How does a small protein grip a surface that is oily and charged at once? The target is a bacterial AraC family transcriptional regulator, possibly just one domain of it. Its mostly helical site mixes aromatic and aliphatic side chains with arginine, lysine and acidic ones, so a binder has to cover nonpolar surface without stranding charges away from water.

Target sequence: MREGGHRFERVRDYLHDNYMHPVTLDELARVASLSPWHFQRQFKAHFHVTPHQMLMAIRLWRAKAFLTLGMPAADVAAATGLTDQSHLTRAFTHRYGITPVRYQKQVYPR

Starting binder, 92 residues: MSIKEIFKKFFKVKKFSELSDENKAKVAGGILSGLPPSELEKLIKSPNGEKFFTSMAKGLTKQDIKDFKLIKRTEGLKNADEIIKAAEKYKK

Every structure and outcome here comes from a computer prediction, with nothing measured in a lab. Each step makes replacements in the baseline, the best binder so far, and is judged against it.

## Step 1: Positions 35, 72 and 73

What follows from three loop replacements: isoleucine in place of Leu35, tyrosine in place of Lys72 and asparagine in place of Arg73?

The design ranks about the same, and the baseline stays. Ile35 meets target Ala65 as leucine did. Tyr72 keeps a backbone hydrogen bond to target Arg12 and adds packing against target Trp61. Asn73 gives up target His16 and Asp17 for a hydrogen bond to target Glu9. Gains and losses may cancel.

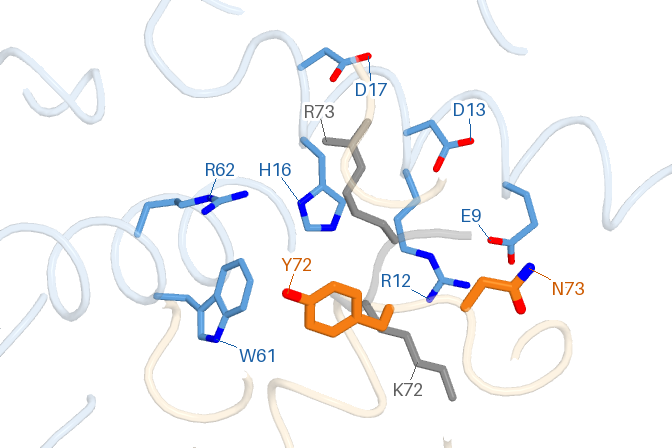
Tyrosine in place of Lys72 and asparagine in place of Arg73, with old side chains gray, new ones orange and target residues, including Glu9, Asp17 and Trp61, blue. Dashes in these pictures mark polar contacts in a single prediction; the text follows the consensus of the predictions, so the two can differ.

## Step 2: Positions 34, 52 and 67

What about glutamate in place of Gly34, tyrosine in place of Phe52 and tryptophan in place of Asp67, in helices 2, 4 and 5?

Predicted binding is far weaker, and the set is dropped. Asp67 had a salt bridge with target Arg95 and a hydrogen bond to target Tyr96. Losing its charge is a plausible cause, but the variant cannot be placed reliably, and any of the replacements could contribute.

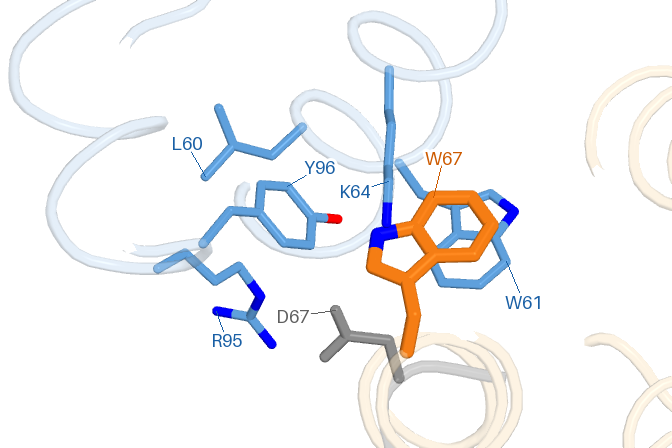
Tryptophan in place of Asp67, overlaid on the earlier pose near target Trp61, Arg95 and Tyr96.

## Step 3: Positions 67, 71 and 72

How does the binder fare with glutamate in place of Asp67, alanine in place of Ile71 and leucine in place of Lys72, in and just after helix 5?

It ranks far lower and is set aside. In the baseline these residues meet, respectively, the target's Arg95, its nonpolar patch around Ile58, and its Arg12. With no dependable structure for the variant, the blame cannot be divided.

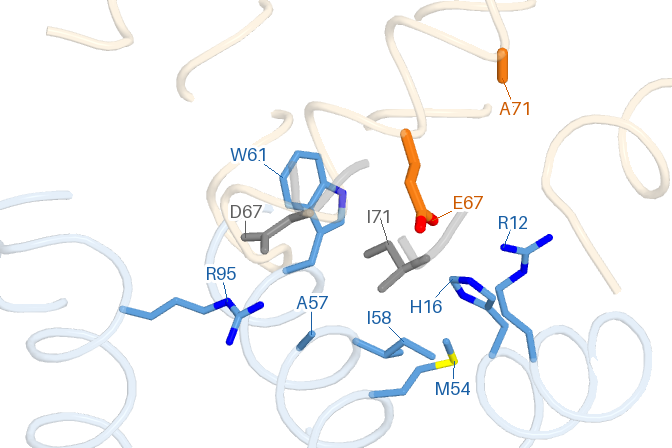
Alanine in place of Ile71 and glutamate in place of Asp67, overlaid on the earlier pose near target Ile58, Trp61 and Arg95.

## Step 4: Position 77

Does isoleucine in place of Leu77, in helix 6, make a difference?

Predicted binding is essentially unchanged, so leucine stays. Neither isomer holds a lasting contact with the target. The binder shifts, bringing its Phe68 against target Trp61 while its Leu32 loses a backbone hydrogen bond to that residue, perhaps an even trade.

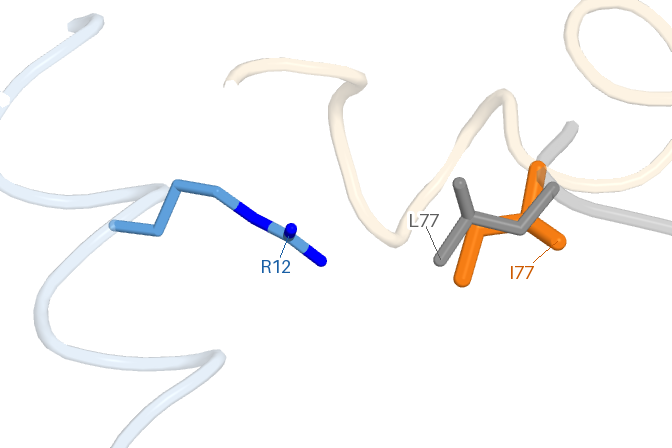
Isoleucine in place of Leu77, with target Arg12.

## Step 5: Position 63

What does tyrosine in place of Gln63 do in helix 5?

The variant is predicted to bind worse, and glutamine stays. Gln63 lies against target Arg95 and Tyr96. A rigid ring may fit there less easily than a slender, flexible amide, though the new arrangement is too uncertain to confirm this.

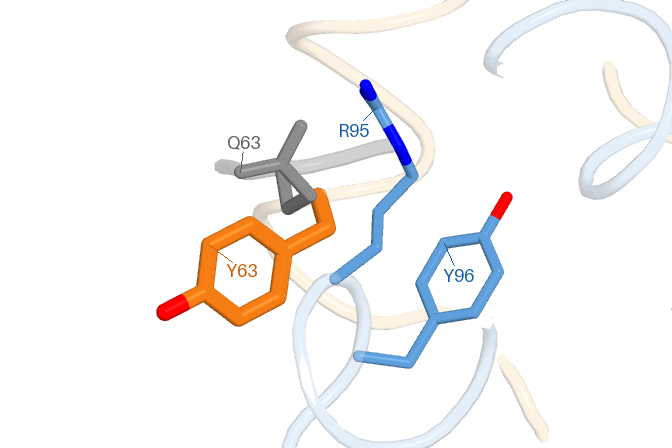
Tyrosine in place of Gln63, beside target Arg95 and Tyr96.

## Step 6: Position 64

And glutamate in place of Asp64, next along the helix?

This is predicted to destabilize the complex and is not kept. The binder's Asp64 forms a salt bridge with the target's Lys64. Glutamate has the same charge and one more methylene, so reach may matter, although the model offers no trustworthy geometry to check.

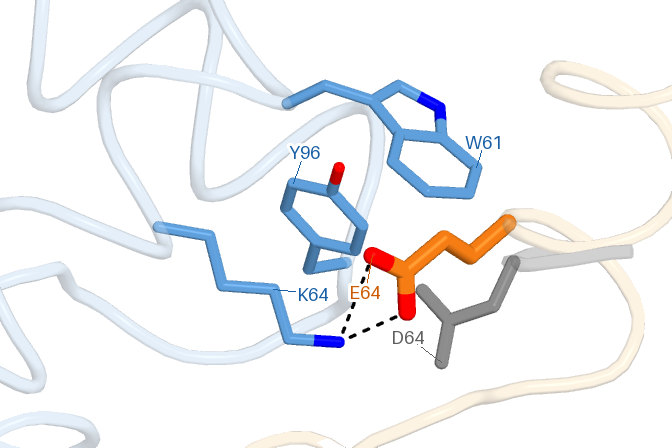
Glutamate in place of Asp64, near target Trp61, Lys64 and Tyr96.

## Step 7: Position 71

What happens with alanine in place of Ile71 alone?

The design ranks lower, and isoleucine remains. From the end of helix 5, Ile71 nestles among target His16, Ala57, Ile58 and Trp61. A methyl group probably covers too little of this patch, though the variant's placement is unresolved. The loss is smaller than in step 3, suggesting that its companions there added harm.

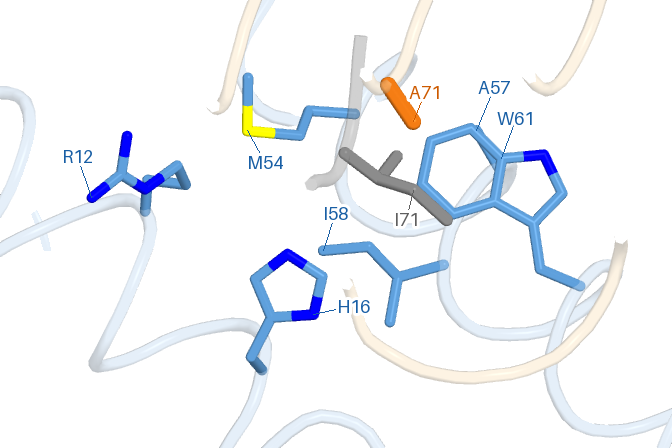
Alanine in place of Ile71, among target His16, Ala57, Ile58 and Trp61.

## Step 8: Positions 23, 33 and 73

What comes of aspartate in place of Asn23 and leucine in place of Ser33, both in helix 2, with asparagine in place of Arg73?

The ranking holds about level, and nothing is adopted. Position 23 has no stable contact either way. Ser33 only grazes target Trp61 and Ala65, whereas leucine rests on target Lys64. Asn73 keeps target His16 but loses the salt bridge to target Asp17, which looks dispensable here and in step 1, unless the other replacements compensate.

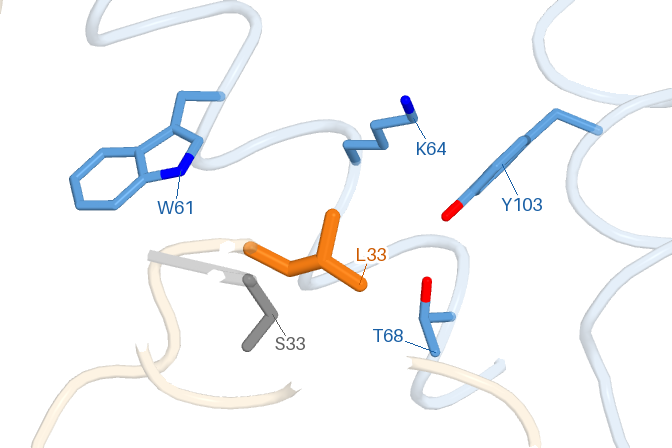
Leucine in place of Ser33, near target Trp61, Lys64 and Thr68.

## Step 9: Position 67

How does glutamate in place of Asp67 do by itself?

Predicted binding is weaker, so aspartate stays. The model cannot settle on a pose, but a longer acid may be poorly spaced for target Arg95 and Tyr96. As at position 64, preserving the charge is not enough.

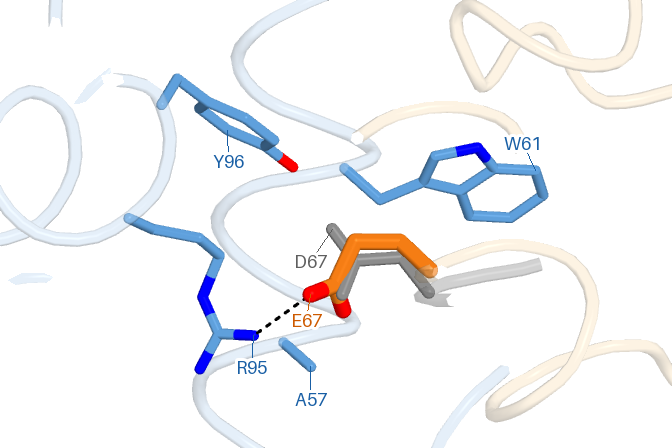
Glutamate in place of Asp67, near target Trp61, Arg95 and Tyr96.

## Step 10: Position 29

What would you expect from arginine in place of Gly29, in helix 2?

The design is predicted to bind better and becomes the baseline. Neither residue contacts the target consistently, so there is no direct explanation. Elsewhere, binder Pro36 gains packing against target Arg62 and Phe66, and binder Lys51 against target Pro109. Arginine favors a helix more than glycine does and may steady this one.

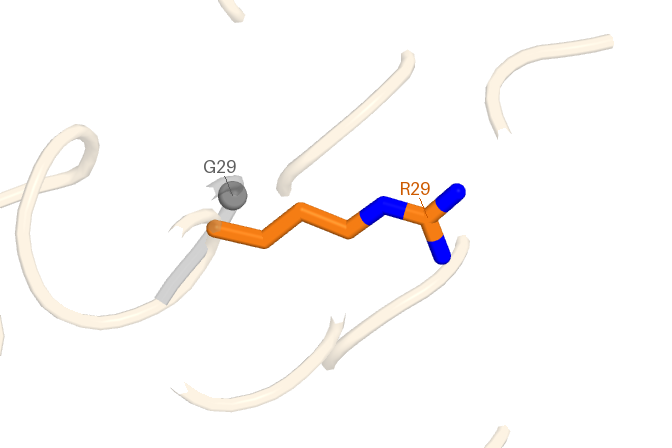
Arginine in place of Gly29, with no target residue near enough to draw.

## Step 11: Position 76

How about lysine in place of Gly76, in the loop before helix 6?

It ranks lower and is discarded. Neither residue engages the target, but binder Met56 loses its contact with target Thr68. Glycine allows backbone angles that strain other residues, and this loop may need that freedom.

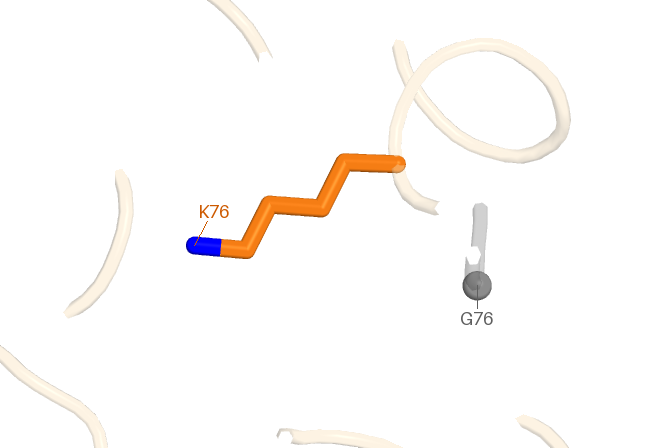
Lysine in place of Gly76, with the old binder overlaid on the new pose and no target residue in range.

## Step 12: Position 14

What does phenylalanine in place of Lys14 do in the loop after helix 1?

The variant is less likely to bind, by the model, and the baseline stands. Like lysine, the ring finds no steady partner on the target. Binder Pro36 and Ser55 lose their contacts with target Phe66 and Pro109 respectively, suggesting an indirect cost.

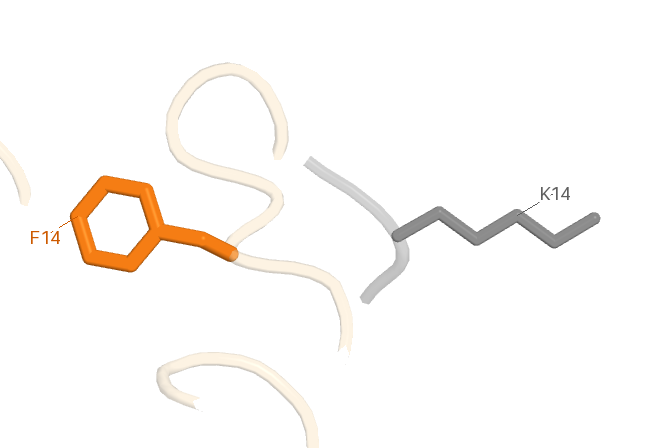
Phenylalanine in place of Lys14, with the old binder overlaid on the new pose and no target residue nearby.

## Step 13: Positions 33, 63 and 74

Where does the design land with leucine in place of Ser33, tryptophan in place of Gln63 and histidine in place of the loop residue Thr74?

It ranks far lower, and none is kept. Ser33 and Thr74 only brush the target, while Gln63 sits against target Arg95 and Tyr96. Step 5 makes the ring at 63 a suspect, but no reliable structure emerges and tryptophan is not tested alone.

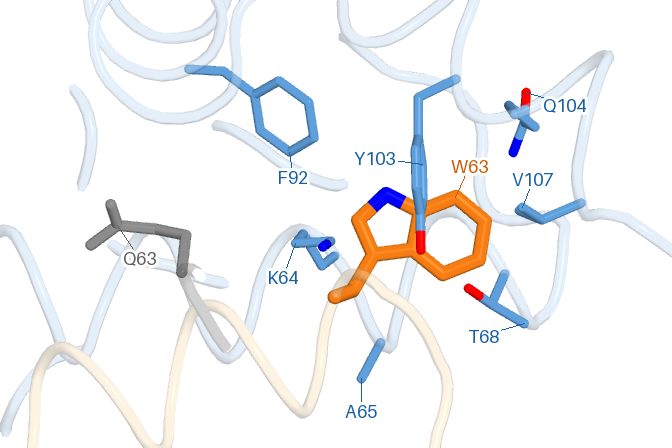
Tryptophan in place of Gln63, overlaid on the earlier pose, with target residues including Lys64, Phe92 and Tyr103.

## Step 14: Position 34

What follows from alanine in place of Gly34, at the end of helix 2?

Predicted binding is weaker, and the replacement is dropped. Glycine's backbone hydrogen bond to target Arg62 dwindles to a glancing contact. The binder shifts, so that its Ile6 and Phe10 reach the target around Phe66 and Met71, while its Leu32, Leu35 and Pro36 lose contacts. The gains apparently fail to cover the losses.

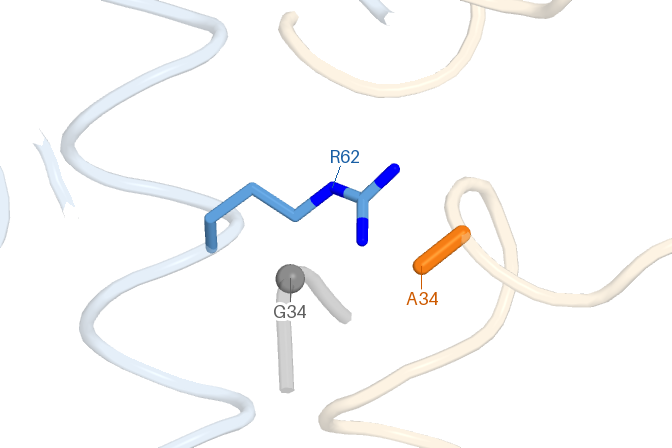
Alanine in place of Gly34 beside target Arg62, with the old binder overlaid on the new pose.

## Step 15: Positions 14, 30 and 34

What about phenylalanine in place of Lys14, together with alanine in place of Gly30 and leucine in place of Gly34 in helix 2?

Predicted binding is far stronger, and all three enter the baseline. In a shifted pose, Phe14 meets target Tyr108 and Ala30 fits against target Ala65, Thr68 and Leu69, both from previously unengaged positions. Leu34 trades the backbone hydrogen bond for packing across target Arg62, Ala65 and Phe66. Binder Ile3 also reaches target Phe66, and binder Ile6 covers target Leu69 and Met71.

The contacts lost in step 14 are lost again, but broader nonpolar packing now seems to repay them. No single replacement can take the credit. Phe14, unfavorable alone, shows that a side chain's role can depend on its company.

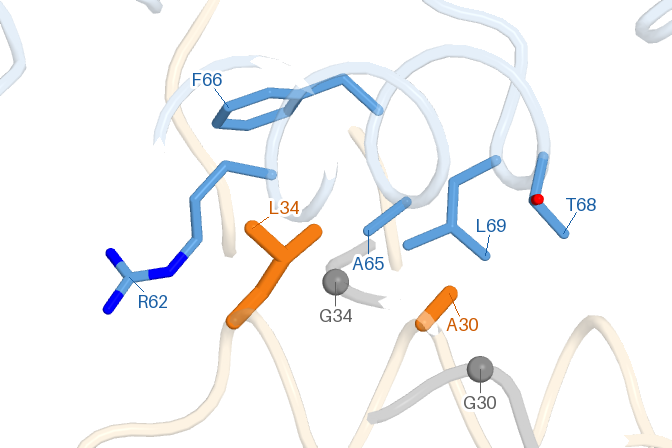
Leucine in place of Gly34 and alanine in place of Gly30 near target Arg62, Ala65, Phe66, Thr68 and Leu69, with the old binder overlaid on the new pose.

## Step 16: Position 30

How does helix 2 respond to lysine in place of Ala30?

The design is predicted to bind far worse, so alanine stays. Its methyl group tucks against target Ala65, Thr68 and Leu69, where a long, charged chain would probably lack both room and water. The variant yields no credible pose to test that idea.

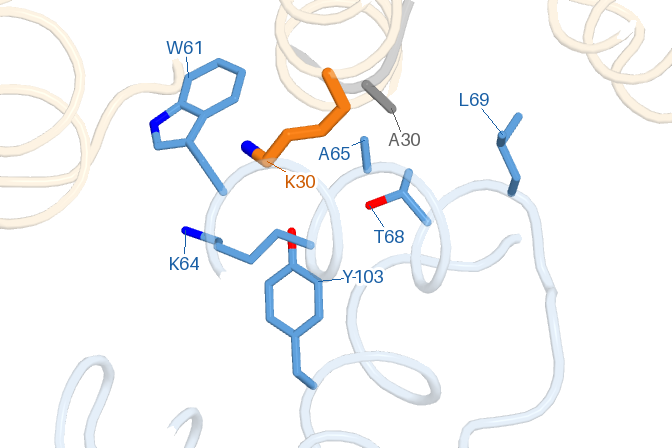
Lysine in place of Ala30, near target Ala65, Thr68 and Leu69.

## Step 17: Position 33

And alanine in place of Ser33, one turn along?

This is predicted to stabilize the complex and is carried forward. Serine's hydrogen bond to target Trp61 gives way to packing, while the backbone hydrogen bond to target Arg62 survives. A hydroxyl is costly to strip of water, so a methyl may suit this spot better. Target Asp13 also loses its bonds to binder Arg73 and gains a hydrogen bond from binder Thr74.

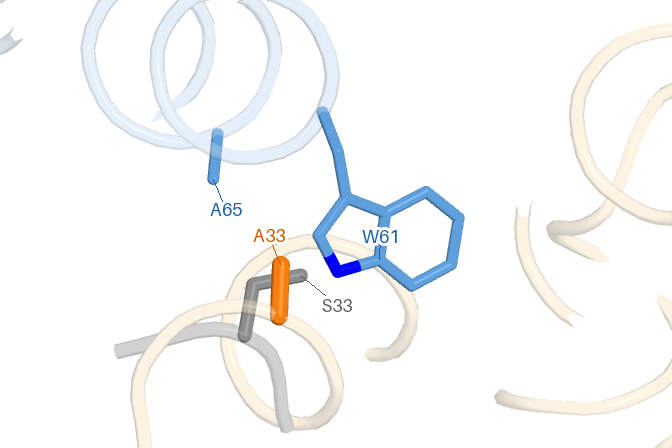
Alanine in place of Ser33, beside target Trp61 and Ala65.

## Step 18: Position 29

What does alanine in place of Arg29 do in the same helix?

The design ranks far lower, and arginine is retained. Unlike in step 10, Arg29 now lies along target Trp61 and Lys64 and hydrogen-bonds to that tryptophan's backbone, despite the lysine's like charge. Alanine scarcely reaches target Trp61, and binder Asp64 loses contact with it too. Since alanine also favors helices, the loss probably reflects arginine's reach and hydrogen bonding.

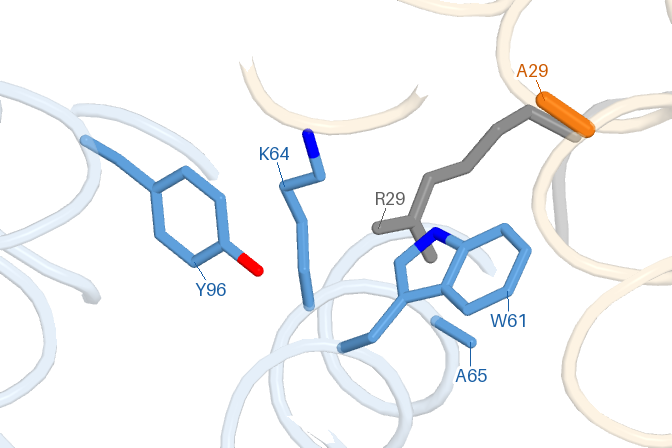
Alanine in place of Arg29, near target Trp61, Lys64, Ala65 and Tyr96.

## The resulting binder

The best design is that of step 17, which ranks far higher than the start and carries Phe14, Arg29, Ala30, Ala33 and Leu34. Its interface is predicted with confidence.

Final sequence: MSIKEIFKKFFKVFKFSELSDENKAKVARAILALLPPSELEKLIKSPNGEKFFTSMAKGLTKQDIKDFKLIKRTEGLKNADEIIKAAEKYKK

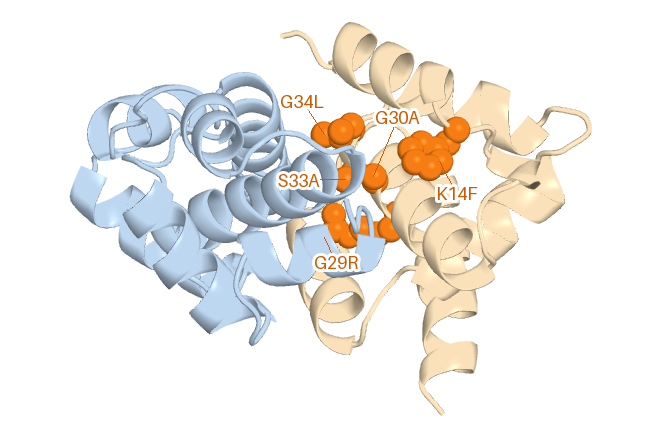
The whole final complex, with the target pale blue, the binder pale orange and side chains that differ from the start as orange spheres.

So what does this target want? The predictions favor nonpolar cover for its Trp61, Ala65, Phe66, Leu69 and Tyr108. The binder's helix 2 supplies small side chains at 30 and 33, leucine at 34 and a long, hydrogen-bonding arginine at 29. Its Ile3, Ile6, Phe7, Phe10 and Phe14 extend that cover, though the replacements at 14, 30 and 34 show their gain only as a group.

On helix 5, the predictions favor short acids at 64 and 67 facing target Lys64 and Arg95, glutamine at 63, and a sizable aliphatic side chain at 71. Backbone hydrogen bonds from binder residues 70 to 72 hold target Arg12 and His16. The predictions argue against lengthening those acids, placing a ring at 63, trimming 29 or 71 to alanine, or putting lysine at 30 or in place of the loop's Gly76.